# Substitutions in a nanobody against telomeric repeat-binding factor 2-interacting protein 1

This site on telomeric repeat-binding factor 2-interacting protein 1 from Anoplura mixes charged and nonpolar side chains across helices and adjoining loops. A binder must cover the nonpolar patches while supplying partners for the polar groups it removes from water.

Target sequence: MNSNQNIKSKREEEKEISKGYTLEEDVAIVNYITDKKRYLHASGIQVWKNAEKIKICPGRSYLSMKERYRKTILKNIKSYKIDKNLICKILEFQRATQAGKRIIRLKELQS

Starting nanobody (VHH): EVQLVESGGGVVQPGGSLRLSCVASRITFSIHQMAWYRQTPGNQRDWLATIGSFGLTYYADSVKGRFTVSRDNAKNTVYLQMNSLRPEDTALYYCRDVIRNYWGQGTLVTVSS

Folding the sequences together gives this model.
């Protein structure tokens, strides 16, 4: 898909990627969220404010790490070297959270 | 449970060098993100450096260019190479498993003329 893009576009993408999250930063987020079952609280902000405070990714804001987790890490969660049962628990919790949000919206519309 | 043991502290003259080690034990898995801190009496522990599982490093401005953190995953060990030491670097130095929040006992570094 990206093999035929022009040189300027490729250089701009490479600069953006080099300033984006590294694999180490992603692994740090994964290890942080899996430790102490923090994934149960990942939809809130307090767990991410703690991640910023303890500098799991020095220089990254708590909102940036939360968005990285939600938009990228969860979609690729199986690519990380973590316990298969834990991956299943994370994905089950994520699906339950999404289902709960849909139920709340339906109830609000019907009231 | 993780046990962290720092070593390599001692007395050194200004401008000298010292290498600290932190050995992690009782780990069933590879060590995670590790950090070095230091503490002077009456003060909070100050962050100095962090090293990730794959070796990416971060430094506080106060030590950048003088201190280098490295790791040997086969030995579950992290190192802090301290060069161009100054009297204000005198402190108790701690390593930390950042995510699990385990601390070592600390190793004392004294820089005196």
């Amino acid at each position: 898909m990206n093999s035929n893009q022009n040189i300027k576009s490729k250089r701009e993408e490479e600069k953006e990627i080099s300033k984006g999250y590294t694999l180490e930063e992603d692994v740090a987020i994964v290890n942080y969220i899996t430790d102490k079952k923090r994934y149960l609280h990942a939809s809130g902000i307090q767990v991410w404010k703690n991640a910023e405070k303890i500098k799991i990714c020095p220089g990254r804001s708590y909102l940036s790490m939360k968005e990285r987790y939600r938009k990228t890490i969860l979609k690729n969660i199986k690519s990380y070297k973590i316990d298969k049962n834990l991956i299943c628990k994370i994905l089950e919790f994520q699906r339950a959270t999404q289902a709960g949000k849909r139920i709340i919206r339906l109830k609000e519309l019907q009231s | 449970e993780v046990q962290l043991v720092e070593s390599g502290g001692g007395v050194v003259q200004p401008g000298g060098s010292l290498r600290l080690s932190c050995v992690a034990s009782r780990i069933t898995f590879s060590i995670h993100q590790m950090a070095w801190y230091r503490q002077t009496p009456g003060n909070q522990r100050d962050w100095l450096a962090t090293i990730g599982s794959f070796g990416l490093t971060y430094y506080a401005d106060s030590v950048k260019g003088r201190f280098t953190v490295s790791r040997d995953n086969a030995k579950n060990t992290v190192y802090l190479q301290m060069n161009s030491l100054r009297p204000e670097d005198t402190a108790l130095y701690y390593c930390r498993d950042v995510i699990r929040n385990y601390w070592g006992q600390g190793t004392l570094v004294t820089v005196s003329s």

Numbering is sequential along each chain rather than by an antibody scheme. All structures and binding effects are computed and would need experimental confirmation.

Initially, the binder's CDR1 loop meets target Asn31 and Ile56, CDR2 lies around target Glu24 and Pro58, and CDR3 reaches target Tyr32, Asp35 and Ile54. Each variant is made from, and compared with, the current lead, the best design so far.

## Tyr58Leu/Arg96Phe

Binder Tyr58 in CDR2 rests against target Pro58, while Arg96 in CDR3 grazes target Ile54. The variant probably binds far less strongly and is dropped. It has no reliably modelled placement, and either substitution could be responsible.

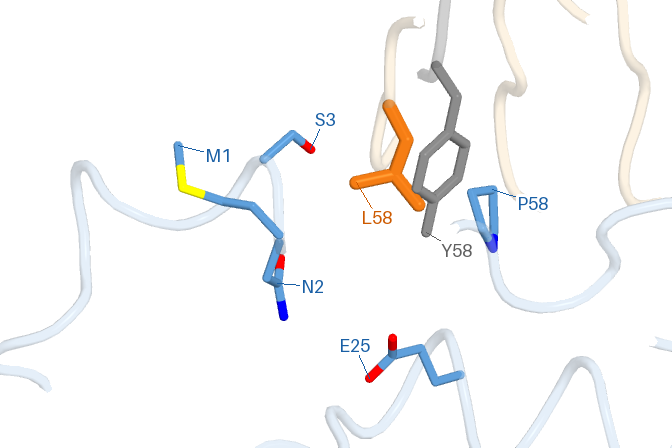
Tyr58Leu, with the old side chain gray, the new one orange, and target residues including Glu25 and Pro58 blue. Dashes in these pictures mark polar contacts in a single prediction; only those that persist from model to model count as bonds in the text.

## Ser53Thr/Val98Asn

Binder Ser53 in CDR2 brushes target Glu24 and Asn31, and Val98 in CDR3 lies against target Ile54. The pair is predicted to help binding and becomes the current lead. The Thr53 backbone hydrogen-bonds to target Glu24, Asn98 to the backbone of target Ile54, and the binder's Arg100 backbone to target Lys36. Asparagine's amide can satisfy a backbone group as valine cannot, although either substitution may supply the gain.

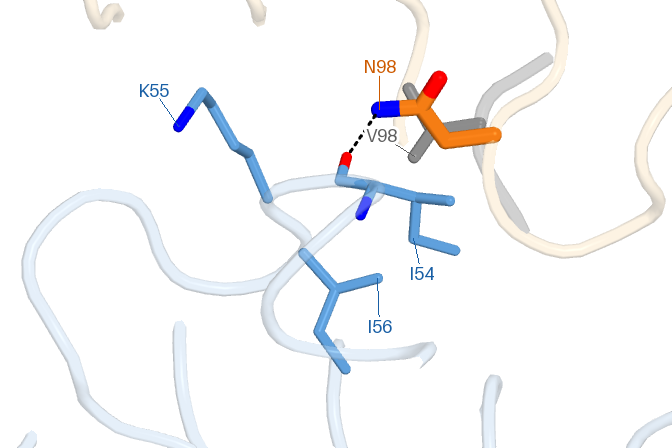
Val98Asn beside target Ile54, Lys55 and Ile56.

## Tyr58Leu

Binder Tyr58, which contacts target Pro58, now changes alone. Tyr58Leu greatly weakens predicted binding and is rejected. No dependable complex emerges, so this substitution could also account for the earlier loss. A flat aromatic ring probably fits proline better than branched leucine does.

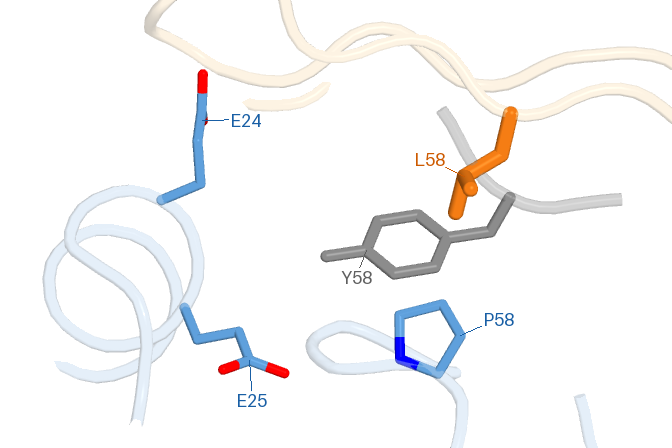
Tyr58Leu with target Glu24, Glu25 and Pro58.

## His32Lys/Phe54Leu

Binder His32 in CDR1 touches and hydrogen-bonds to target Asn31, and Phe54 in CDR2 covers target Leu23, Glu24 and Val27. The expected result is a gain in affinity, and both substitutions are kept. Lys32 touches target Asn31 without the hydrogen bond, while Leu54 gives up target Val27 but retains its other contacts, including a backbone bond to target Glu24. These reduced contacts do not explain the improvement.

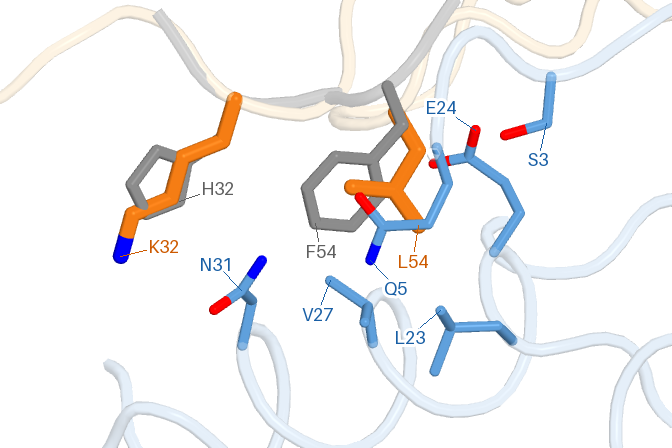
His32Lys/Phe54Leu near target Leu23, Glu24, Val27 and Asn31, with the old binder overlaid on the new pose.

## Gly55Gln/Arg100Asn

The backbones of binder Gly55 in CDR2 and Arg100 in CDR3 hydrogen-bond to target Glu24 and Lys36, respectively. The variant is predicted to bind far less strongly and is discarded. Gln55 preserves its bond, but Asn100 only skims target Asp35 and Lys36. The missing bond may matter, as may the loss of glycine's backbone freedom.

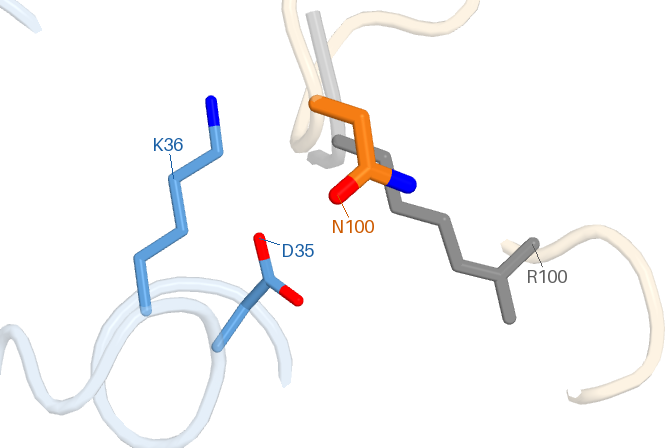
Arg100Asn beside target Asp35 and Lys36.

## Phe29Gly

Binder Phe29 in CDR1 makes no persistent contact with the target. Replacing it helps modelled binding, and the variant becomes the current lead. Gly29 makes no lasting contact either, so any explanation is indirect, perhaps a change in how the loop settles.

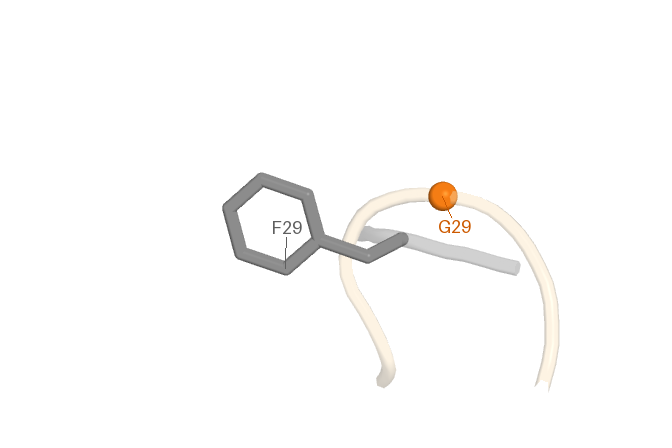
Phe29Gly, with no target residue near enough to draw.

## Thr53Arg/Ile99Leu

Binder Thr53 bonds through its backbone to target Glu24, while Ile99 in CDR3 nestles against target Asn31, Tyr32 and Asp35. The pair sharply weakens computed binding and is not kept. Arg53 retains the bond and binder Leu54 gains target Val27, but Leu99 trades target Asp35 for Ile56, and binder Arg100 loses its bond to target Lys36. Leucine's different branching may displace CDR3, although the bulky arginine could also contribute.

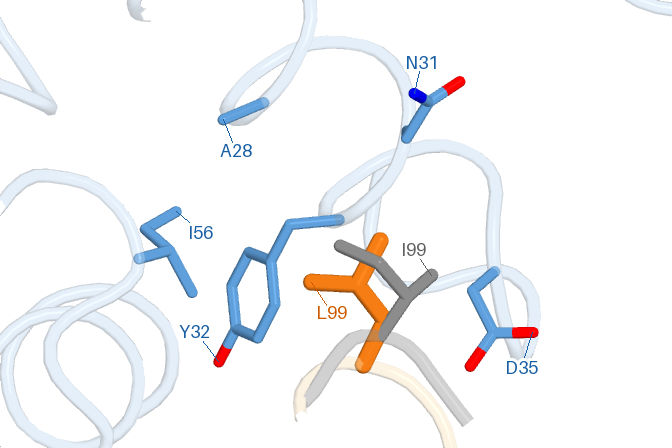
Ile99Leu among target Ala28, Asn31, Tyr32, Asp35 and Ile56.

## Gly52Asn/Leu54Ile

In CDR2, binder Gly52 lightly touches target Glu24, and Leu54 sits against target Leu23 and Glu24. A large loss in affinity is expected, so the current lead stands. The variant has no trustworthy bound arrangement. Crowding at position 52 or branching near the backbone at position 54 could be the cause.

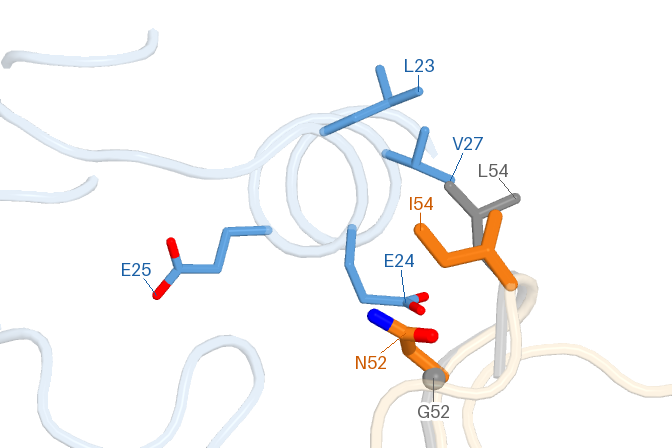
Gly52Asn/Leu54Ile overlaid on the earlier pose, near target Leu23, Glu24, Glu25 and Val27.

## Gly52Glu/Arg100Tyr

Binder Gly52 just reaches target Glu24, and the Arg100 backbone bonds to target Lys36. This variant is predicted to bind much less strongly and is set aside. Its placement is uncertain. A new carboxylate near target Glu24 could be repelled, but the tyrosine's effect cannot be separated.

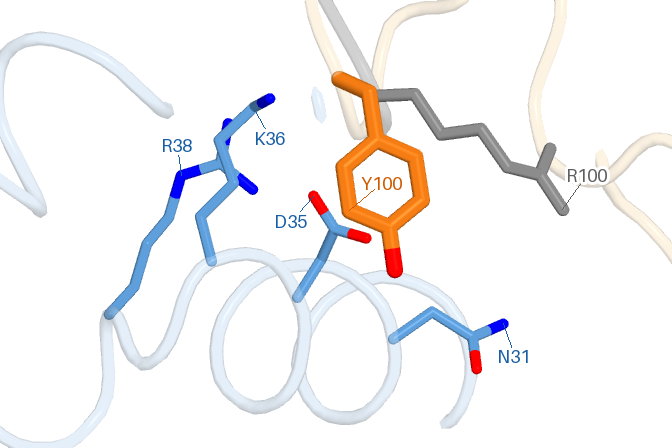
Arg100Tyr overlaid on the earlier pose, near target Asn31, Asp35, Lys36 and Arg38.

## Tyr58Phe/Asn101Phe

Binder Tyr58 meets target Pro58, while Asn101 in CDR3 has marginal contact with target Lys36 and Arg38. The pair severely hurts predicted binding and is rejected. No convincing complex forms in the model. Because phenylalanine keeps the ring, either the tyrosine hydroxyl matters or a large nonpolar group may be unwelcome at position 101.

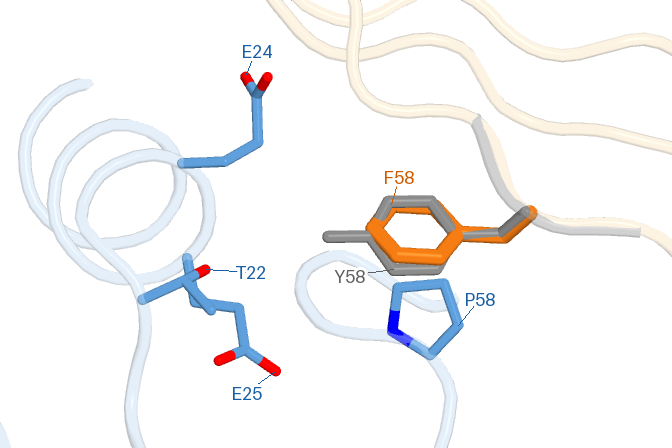
Tyr58Phe overlaid on the earlier pose, near target Thr22, Glu24, Glu25 and Pro58.

## Ile99Val/Arg100Leu

Binder Ile99 contacts target Asn31, Tyr32 and Asp35, and the Ile99 and Arg100 backbones bond to target Arg38 and Lys36, respectively. The substitutions weaken modelled binding and are dropped. Both bonds survive, but Val99 no longer reaches target Tyr32. Valine, one carbon smaller, probably fills the space less well, though removing arginine's charge may also count.

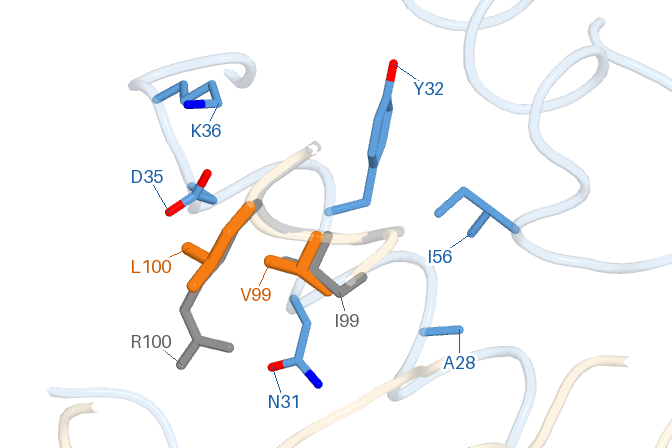
Ile99Val/Arg100Leu with target residues including Asn31, Tyr32, Asp35 and Lys36.

## Lys32Ser/Leu54Trp

Binder Lys32 leans on target Asn31, and Leu54 on target Leu23 and Glu24. The prediction is a large loss in affinity, leaving the current lead in place. The binder docks differently, with Ser32 lacking a steady partner and Trp54 grazing target Thr34. Tryptophan's bulk, serine's short reach or both may disfavor the original arrangement.

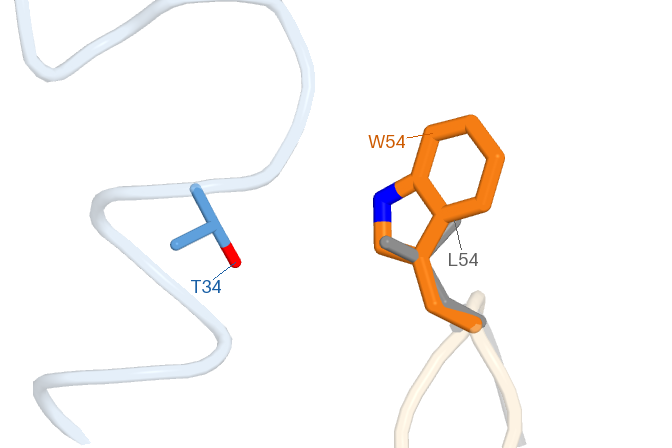
Leu54Trp near target Thr34, with the old binder overlaid on the new pose.

## Tyr58Val/Ile99Val

Binder Tyr58 covers target Pro58, and Ile99 lies against target Asn31, Tyr32 and Asp35. The variant is expected to bind far less strongly and is discarded. It cannot be placed with confidence. This resembles Tyr58Leu alone and suggests that losing the tyrosine is again costly, with Val99 possibly adding to the effect.

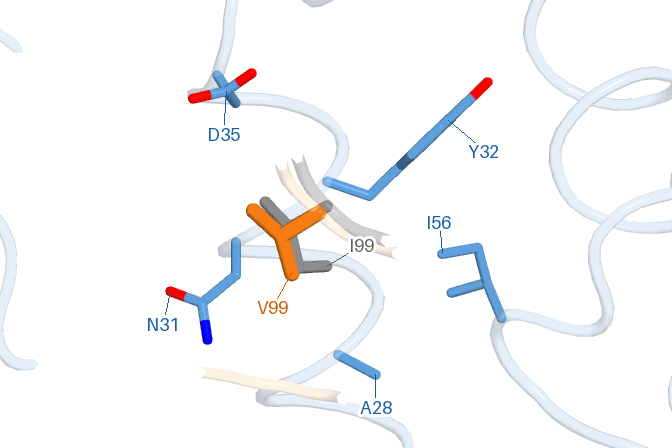
Ile99Val overlaid on the earlier pose, near target Asn31, Tyr32 and Asp35.

## Leu56Arg/Arg96Leu

Binder Leu56 in CDR2 touches target Glu24 and bonds to it through the backbone, while Arg96 now rests on target Ile54. The pair helps computed binding and is carried forward. Arg56 keeps both interactions, and Leu96 only brushes target Ile54. Binder Thr50 gains contact with target Pro58, while binder Gln33 loses its packing against target Ile56. Positive charge near the target's glutamate is a plausible benefit, but neither substitution is tested alone.

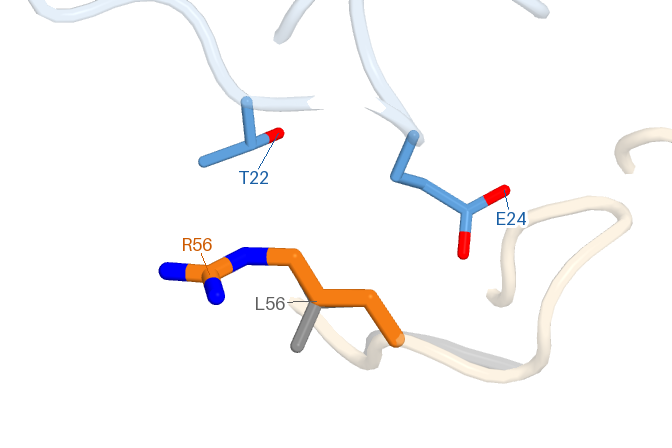
Leu56Arg beside target Thr22 and Glu24.

## Gly55Ala/Asn98Phe

The binder's Gly55 backbone bonds to target Glu24, and Asn98 bonds to the backbone of target Ile54. The substitutions greatly weaken predicted binding and are rejected. The binder shifts, leaving Ala55 without a stable contact, while Phe98 lies on target Ile54 and Ile56 and makes a backbone bond to target Asn31. These contacts apparently cannot replace the original polar ones.

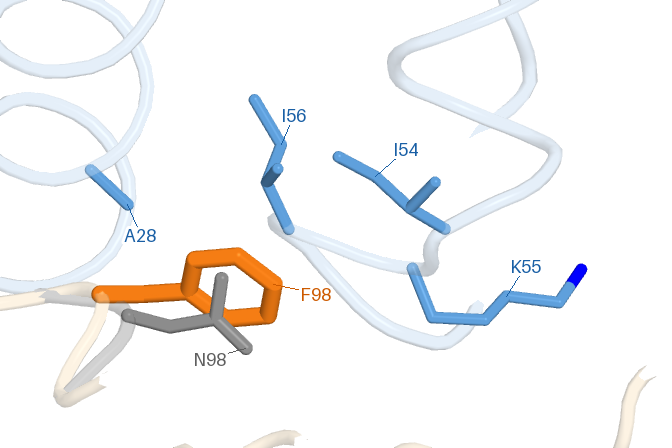
Asn98Phe near target Ala28, Ile54, Lys55 and Ile56, with the old binder overlaid on the new pose.

## Leu54Trp/Asn101Gly

Binder Leu54 contacts target Leu23 and Glu24, and Asn101 now sits against target Ile54. A steep fall in affinity is expected, and the current lead is retained. Trp54 adds target Val27 and binder Asn98 packs against target Ile54, but Gly101 has no steady partner. Binder Arg56 and Ile99 also lose packing against target Glu24 and Asp35, respectively, suggesting a poorer fit across both loops.

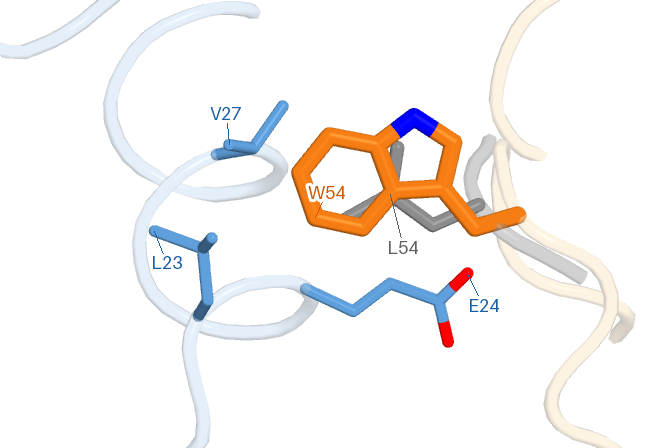
Leu54Trp with target Leu23, Glu24 and Val27.

## Thr50Met/Gly52Arg

In CDR2, binder Thr50 touches target Pro58 and Gly52 skims target Glu24. The variant is predicted to bind far less strongly and is not kept. Met50 still meets the proline, while Arg52 contacts target Glu24 and bonds to the backbone of target Ile56. Binder Thr53 and Tyr102 gain target Val27 and Lys36, respectively. However, binder Trp47 and Tyr58 leave target Pro58, and binder Tyr37 loses its bond to the backbone of target Ile54. The longer side chains may wedge this face away.

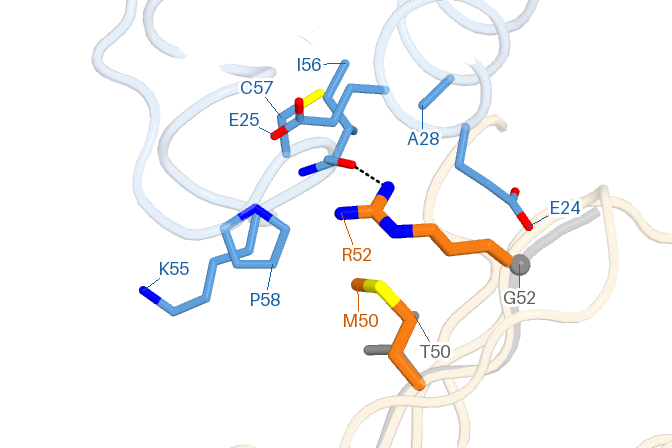
Thr50Met/Gly52Arg near target Glu24, Ile56 and Pro58, with the old binder overlaid on the new pose.

## The resulting design and the target's preferences

The best design carries Phe29Gly/His32Lys/Ser53Thr/Phe54Leu/Leu56Arg/Arg96Leu/Val98Asn. Its interface is confidently modelled, and it is predicted to bind far better than the starting nanobody.

Final sequence: EVQLVESGGGVVQPGGSLRLSCVASRITGSIKQMAWYRQTPGNQRDWLATIGTLGRTYYADSVKGRFTVSRDNAKNTVYLQMNSLRPEDTALYYCLDNIRNYWGQGTLVTVSS

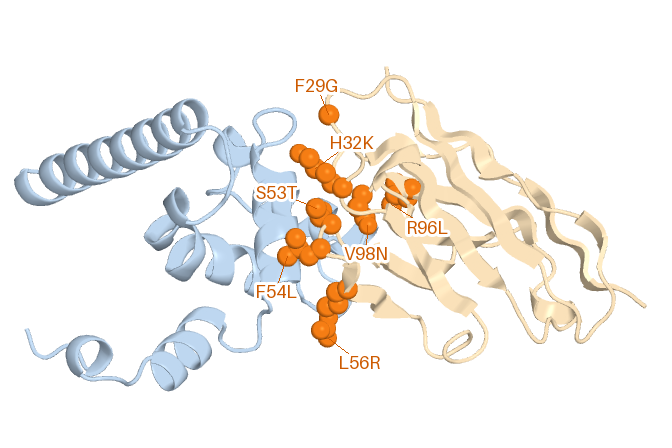
The final complex, with the target pale blue, the binder pale orange and side chains that differ from the start as orange spheres.

The predictions favor a CDR2 whose backbone at positions 53 to 56 hydrogen-bonds to target Glu24. The preferred loop has glycine at 52 and 55, threonine at 53, a medium-sized leucine at 54 and arginine at 56. Binder Tyr58, supported by Thr50 and framework Trp47, covers target Pro58. Polar side chains at binder Gln33, Tyr37 and Asn98 satisfy the backbone of target Ile54 and Ile56, while binder Lys32 rests on target Asn31. In CDR3, Ile99 supplies a nonpolar shape that fits target Asn31, Tyr32 and Asp35, and the backbone at 99 and 100 engages target Arg38 and Lys36.

The predictions disfavor variants that replace binder Tyr58, add side chains at 52 or 55, put tryptophan at 54, or alter Ile99, Arg100 or Asn101. Only Tyr58Leu and Phe29Gly are tested singly, so the other preferences rest on paired substitutions. Overall, the modelled site rewards preserving its backbone hydrogen bonds and the packing around its proline more than adding contacts with bulkier side chains.